Design review of a nanobody against an Acidobacteriota carrier domain

This site asks a binder to cover exposed methionine, valine, leucine and proline side chains while also satisfying the serines, acids and backbone groups between them. Burying the greasy patches releases water, but burying a polar group without a partner costs energy. The site spans short helices and loops of a carrier domain-containing protein from an Acidobacteriota bacterium, and the binder is a 122-residue nanobody. All structures and binding effects here come from computation, and none is measured.

Target sequence: MEDLVPKIQKAFEAAFGIDPETITIDSTPSDIPAWDSMGHVQLASSLERIFGLSFDVEDLMEMEDVKKIVKVVQFKLGKVQRVEVREVELRGPTGPAVGTELTSD

Starting nanobody: EVQLQASGGGLVQAGGSLRLSCAASGSVLSIFNPAWYRQSPGKERELVAKSLFGKTDYADSVKGRFTISNDAAKNTVDLQMNSLKPEDTAVYYCNALLVVRGGGRPVLENVWGQGTQVTVSS

The predicted pose of the binder on its target:
């Protein structure tokens, strides 16, 4: 599993125009003035683009600091990986996959 | 279809208090990450208070005097403003992510309320 922090830092730079190296695993909205209600949506959009993910409402409501962002992204990437492997395994004569956890939420 | 409506503004003497309220209406399940902003004549809109994930933060100019609070049962966000100064004169706006019930899955919408005027006389 790759270290996610560099890509998360890039998402903060893209969303807020800030120096990515100022973002650490301990960063919170209190540390980052641009991280307000609108900024949260902008940050989530940047994370989706950079990681190739899609966040639902529950994901957005859980992403309260960088630690939580790491956990949500790790979970979504793990879900993506499981779905992709299962889709490949089921492409033979069987119909659409059942019980897979697709990445395209 | 969903709206935020700010109210509670008015004219008040320096040292007085006002309580602003921002009410969500429409197919709103809850208010998430609310904030209050203000804009004085000739200045840019500035953040006054935000409550993100239950953690409140305030502009230095209002710390200790203003308090943001959230009432999930009423789908309202309030700003209690104490010890008001003439410098607090501005139009106050609320902003939040609204969890909106549609025909399918809930979504988050970033919504701004219409402003409410606060005027503090000396």
């Amino acid at each position: 599993m790759e270290d996610l922090v560099p890509k998360i830092q890039k998402a903060f730079e893209a969303a807020f125009g800030i120096d990515p190296e100022t973002i650490t695993i301990d960063s919170t909205p209190s540390d980052i003035p641009a991280w307000d209600s609108m900024g949260h949506v902008q940050l989530a959009s940047s994370l989706e683009r950079i990681f190739g993910l899609s966040f639902d409402v529950e994901d957005l409501m859980e992403m309260e600091d960088v630690k939580k962002i790491v956990k949500v992204v790790q979970f979504k990437l793990g879900k993506v990986q499981r779905v992709e492997v299962r889709e490949v395994e089921l492409r033979g004569p069987t119909g659409p996959a059942v019980g897979t956890e697709l990445t395209s939420d | 279809e969903v709206q935020l409506q700010a109210s509670g503004g008015g004219l008040v003497q320096a040292g007085g208090s006002l309580r602003l309220s921002c009410a969500a209406s429409g197919s709103v399940l809850s208010i998430f990450n609310p904030a209050w902003y203000r804009q004085s004549p000739g200045k840019e809109r500035e953040l006054v208070a935000k409550s993100l994930f239950g953690k409140t933060d305030y502009a230095d100019s209002v710390k200790g005097r203003f308090t943001i609070s959230n009432d999930a049962a009423k789908n309202t966000v309030d700003l209690q403003m104490n010890s008001l100064k003439p410098e607090d004169t501005a139009v106050y706006y609320c902003n939040a992510l609204l969890v909106v019930r549609g025909g399918g899955r809930p979504v988050l919408e970033n919504v701004w309320g219409q402003g409410t005027q606060v005027t503090v006389s000396s």

Numbering runs sequentially along each chain, without an antibody scheme. Mutations are always in the binder, and each candidate is compared with the parent, the best design up to that point.

The first candidate carries F53->Y in CDR2, and predicted affinity is lower. The parent's F53 rests against target H40, M61, M63 and E64, whereas the tyrosine variant cannot be placed reliably. The added hydroxyl may be hard to accommodate beside the methionines.

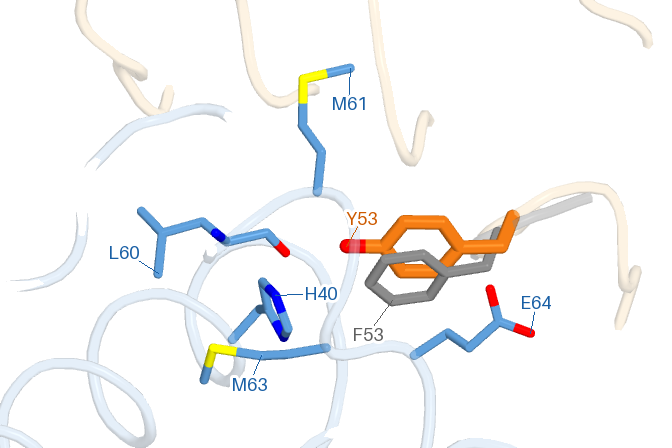
F53->Y near target H40, M61, M63 and E64, with the old side chain gray, the new one orange and target residues blue. These views use one predicted model apiece and draw its polar contacts as dashes; only those that persist from model to model count as bonds in the text.

With L52->F, also in CDR2, the modelled interface improves. The ring keeps leucine's contacts with target P29, W35 and D36 and adds S37. Its broader face plausibly suits the proline and tryptophan, enough to offset lost hydrogen bonds from binder Y37 to target D36 and from binder K50 to the target W35 backbone. Binder L97 also leaves target V41. This candidate becomes the parent.

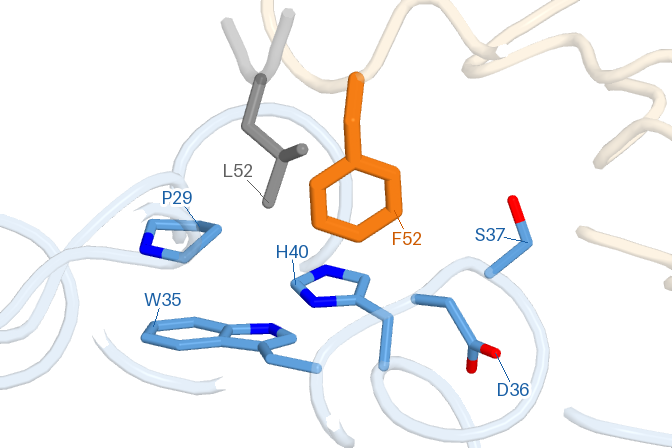
L52->F with target P29, W35, D36, S37 and H40.

Pairing F53->Y with L97->F in CDR3 is disfavored by the calculation. In the parent, F53 covers the methionine patch and L97 touches target S37, but the variant has no dependable pose. Since the tyrosine is unfavorable alone, little can be concluded about F97.

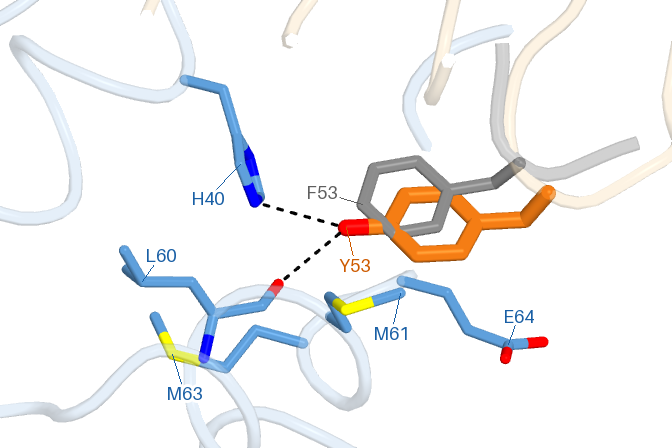
F53->Y with target H40, L60, M61, M63 and E64.

F53->Y together with L108->Y in CDR3 is predicted to diminish binding. The parent's L108 meets target V57 and L60, a natural match of aliphatic side chains. Tyrosine could disturb it, but the pose is again uncertain and the two mutations cannot be separated.

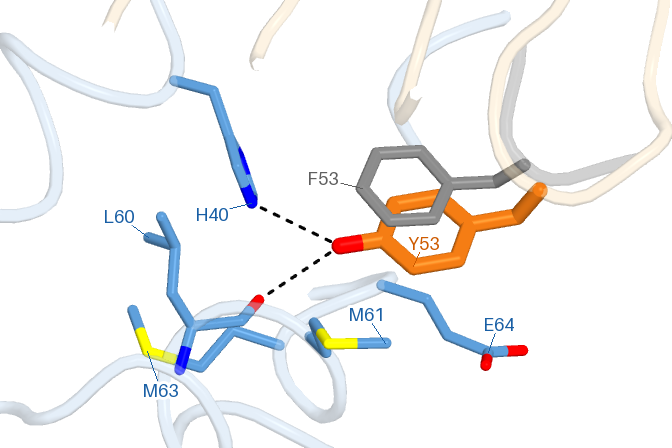
F53->Y beside target H40, L60, M61, M63 and E64.

Combining N33->I in CDR1 with P106->K in CDR3 is predicted to boost binding. N33 has a backbone hydrogen bond to target S37, while I33 lies against S37 and H40. K106 makes fuller contact with target V57 than proline does, presumably through its hydrocarbon stem. Binder Y37 regains its hydrogen bond to target D36, and binder K50 bonds to the backbone of target P29 and W35, although F52 and F53 shed some contacts. Either mutation could be responsible, and both pass into the new parent.

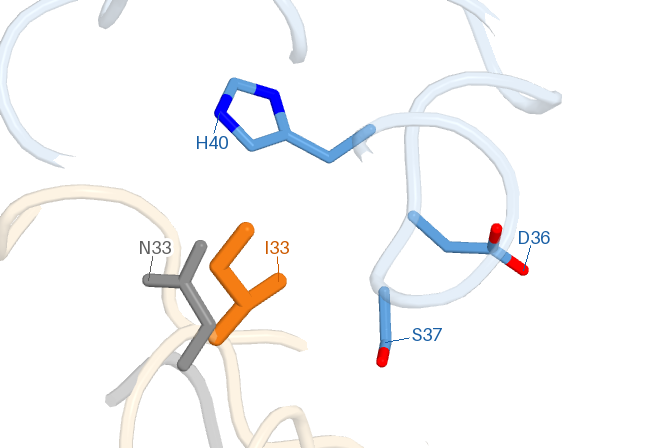
N33->I with target D36, S37 and H40.

The trio F32->I, F53->L and N95->R, spread over all three CDRs, is predicted to be very damaging. The parent's F32 and F53 both touch target M61, and its N95 only grazes target S37. Losing both rings may weaken the hold on methionine, or arginine may crowd the interface, but no trustworthy pose is available to decide.

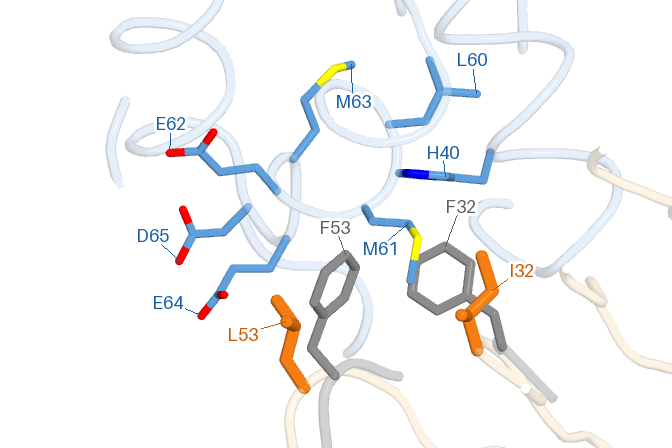
F53->L and F32->I with target H40 and L60 through D65.

For K50->W with F52->G, the modelled interface deteriorates. Tryptophan touches target P29 but does not reproduce lysine's hydrogen bonds to the P29 and W35 backbone. Glycine gives up the ring's contacts with target P29, W35, H40 and E64, and binder K55 and D57 lose their hydrogen bonds to target S30. Bulk at position 50 apparently cannot replace this arrangement.

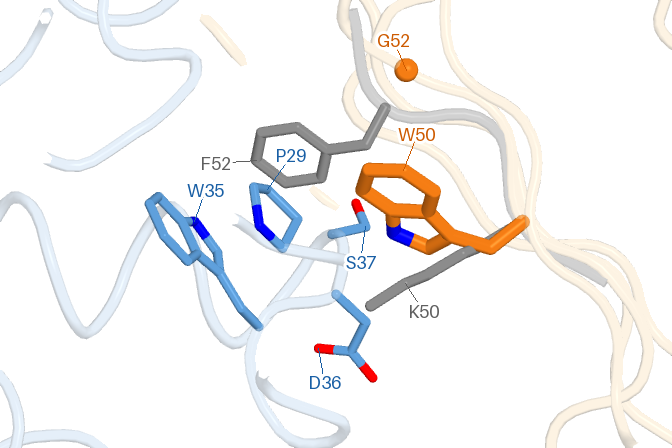
K50->W and F52->G with target P29, W35, D36 and S37.

F52->L with N110->D in CDR3 is predicted to be tolerated, with about no change, so the parent stays. Leucine holds target P29 and W35 but loses H40 and E64. Aspartate, like asparagine, hydrogen-bonds to target S37 and touches M38. Binder K50 gains a bond to the target P33 backbone, while binder K55 loses its bond to target S30. Small gains and losses may cancel.

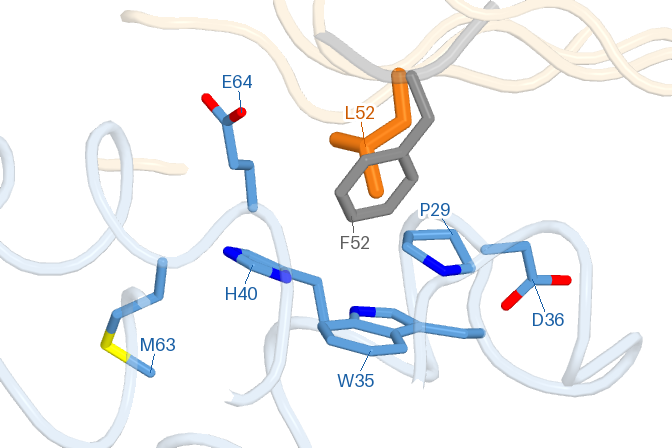
F52->L with target P29, W35, D36, H40, M63 and E64.

A candidate with I33->L, F53->M and L97->I has much lower predicted affinity. The parent's I33 and L97 share target S37 and H40, while its F53 lies along target M61 to E64. All three replacements stay hydrophobic, yet the complex cannot be modelled with confidence, which suggests that shape matters as well.

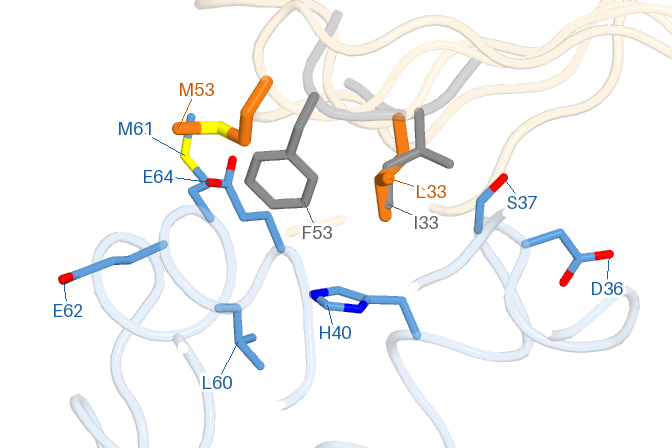
F53->M and I33->L with target D36, S37, H40, L60, M61, E62 and E64.

On its own, L97->I is disfavored by the calculation. Leucine touches target S37, H40 and V41 and makes a backbone hydrogen bond to S37. Isoleucine keeps only the S37 contact, without the bond, and binder N110 comes away from target M38. Branching next to the backbone probably prevents this residue from seating against the helix.

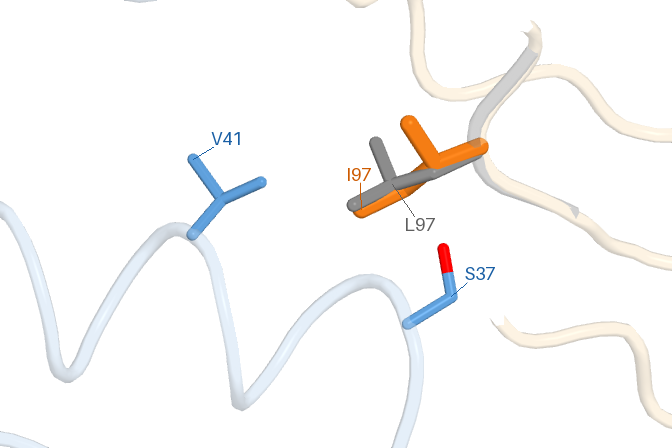
L97->I with target S37 and V41.

The CDR3 mutations A96->Y, K106->H and N110->L are together predicted to diminish binding. Y96 finds no lasting contact where alanine brushes target S37, and H106 loses target V57. L110 keeps target M38, but its side chain cannot hydrogen-bond to S37. Binder L97 also loses S37, and a new bond to it from binder N95 seems insufficient compensation.

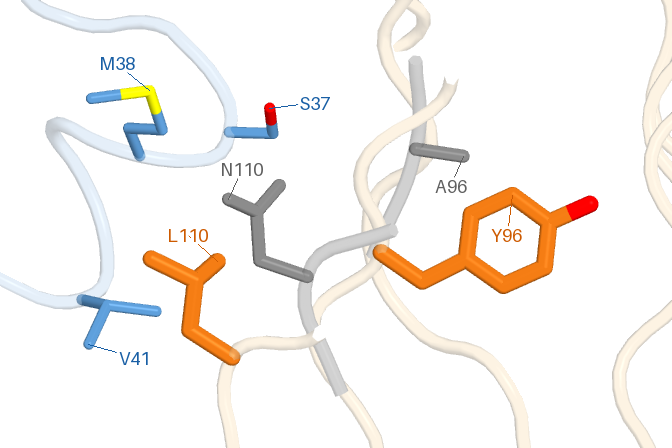
N110->L and A96->Y with target S37, M38 and V41.

With F53->G and V107->K in CDR3, predicted affinity is much higher, and the candidate becomes the parent. The contacts do not explain this. Glycine abandons the ring's contacts with target M61 through E64, apart from a faint touch on E64, while K107 only skims target V57, as valine does. Binder K55 also loses its bond to target S30. Glycine might relieve strain in CDR2, or lysine might complement the acidic target, but neither is tested alone.

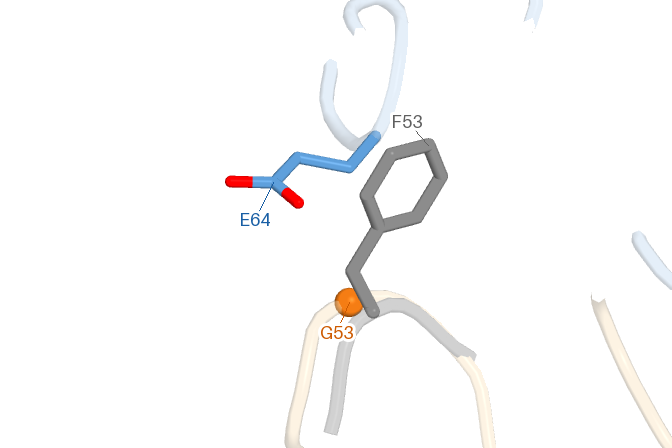
F53->G with target E64.

Under F52->N and G53->R, the modelled interface deteriorates sharply. Arginine forms salt bridges with target E62 and E64 and a hydrogen bond to the M61 backbone, all absent with glycine. Asparagine, however, loses target W35 and H40 and scarcely reaches P29 and E64. The new charge pairs may be worth less than the lost nonpolar cover, or position 53 may simply prefer no side chain.

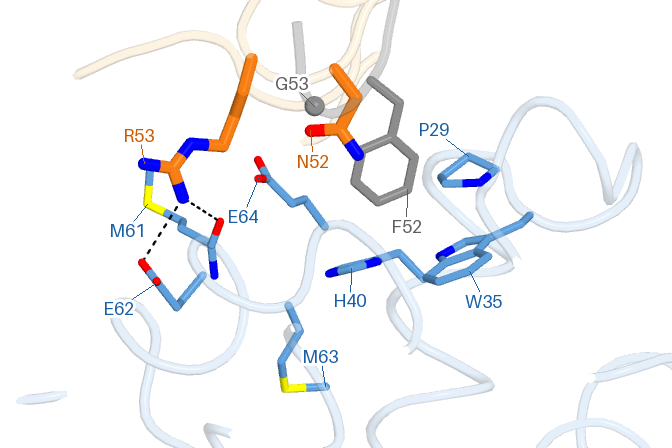
F52->N and G53->R with target P29, W35, H40 and M61 through E64.

T56->I in CDR2, with E109->Q and N110->D in CDR3, is predicted to be advantageous, and all three are carried forward. Positions 56 and 109 have no persistent target contact before or after, and D110 keeps asparagine's hydrogen bond to target S37 and contact with M38. Binder K50 loses a bond to the target I32 backbone. These contacts offer no clear reason for the gain.

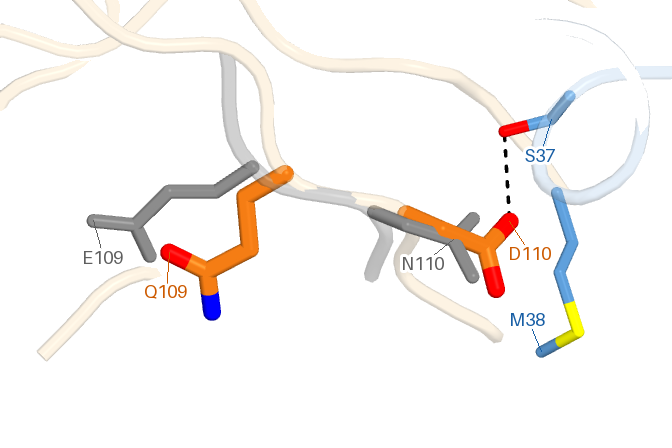
N110->D and E109->Q with target S37 and M38.

The CDR2 pair F52->Q and D57->S is strongly disfavored by the calculation. Of the ring's partners, glutamine retains only target P29. Serine still touches target S30 but loses aspartate's hydrogen bond to it, and binder K50 recovers its bond to the target I32 backbone. As with asparagine, a polar residue at 52 seems a poor match here, though S57 may share the cost.

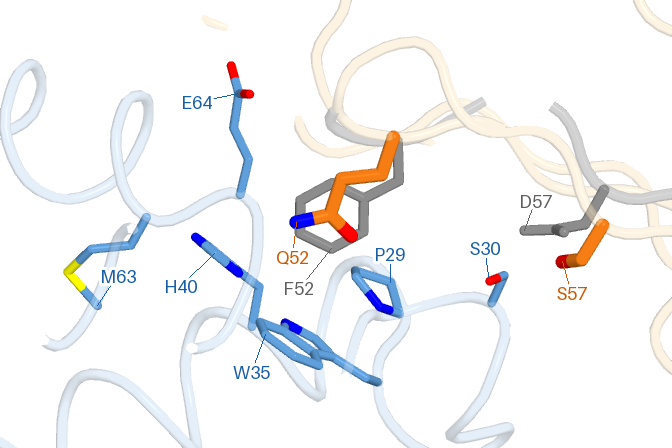
F52->Q and D57->S with target P29, S30, W35, H40, M63 and E64.

Introducing F52->W, D57->E and L97->K is predicted to diminish binding greatly. The parent uses these positions to cover target P29 and W35, bond to S30 and reach V41, respectively. A larger ring, a longer acid or a charge beside valine could each interfere, but the pose is too uncertain to say.

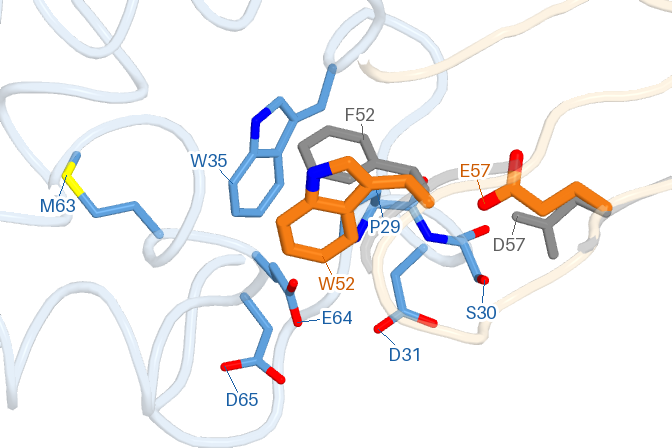
F52->W and D57->E with target P29, S30, D31, W35 and M63 through D65.

The best design overall carries N33->I, L52->F, F53->G, T56->I, P106->K, V107->K, E109->Q and N110->D. Its modelled interface is confident, and its predicted affinity is much higher than that of the starting nanobody.

Final nanobody: EVQLQASGGGLVQAGGSLRLSCAASGSVLSIFIPAWYRQSPGKERELVAKSFGGKIDYADSVKGRFTISNDAAKNTVDLQMNSLKPEDTAVYYCNALLVVRGGGRKKLQDVWGQGTQVTVSS

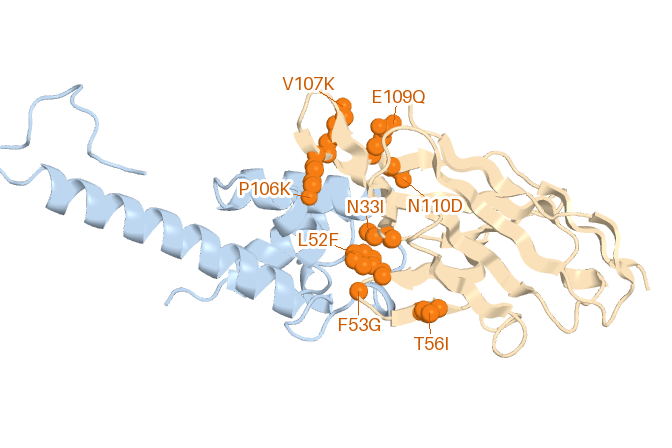
The final complex, with the target pale blue, the binder pale orange and side chains that differ from the start as orange spheres.

Against this target, the predictions favor a hydrophobic residue at binder position 52, preferably phenylalanine, over target P29 and W35, and leucine at 97 against target S37, H40 and V41. These preferences have support from single mutations. In the final model, binder I33 also covers target S37 and H40, binder F32 and V99 meet target M61, and binder L108 covers target V57 and L60. Binder K106 lies against target V57 and forms a salt bridge with E58.

The favored polar contacts are binder K50 to the target P29 and W35 backbone, binder D57 to target S30, and aspartate or asparagine at 110 to target S37, which also bonds to the backbone of binder A96 and L97. Glycine at 53 and lysine at 107 are favored as a pair. The calculations argue against tyrosine at 53 and isoleucine at 97 and, on the weaker evidence of combined mutations, against glycine or polar residues at 52 and trading away the hydrogen bonds at 50, 57 and 110.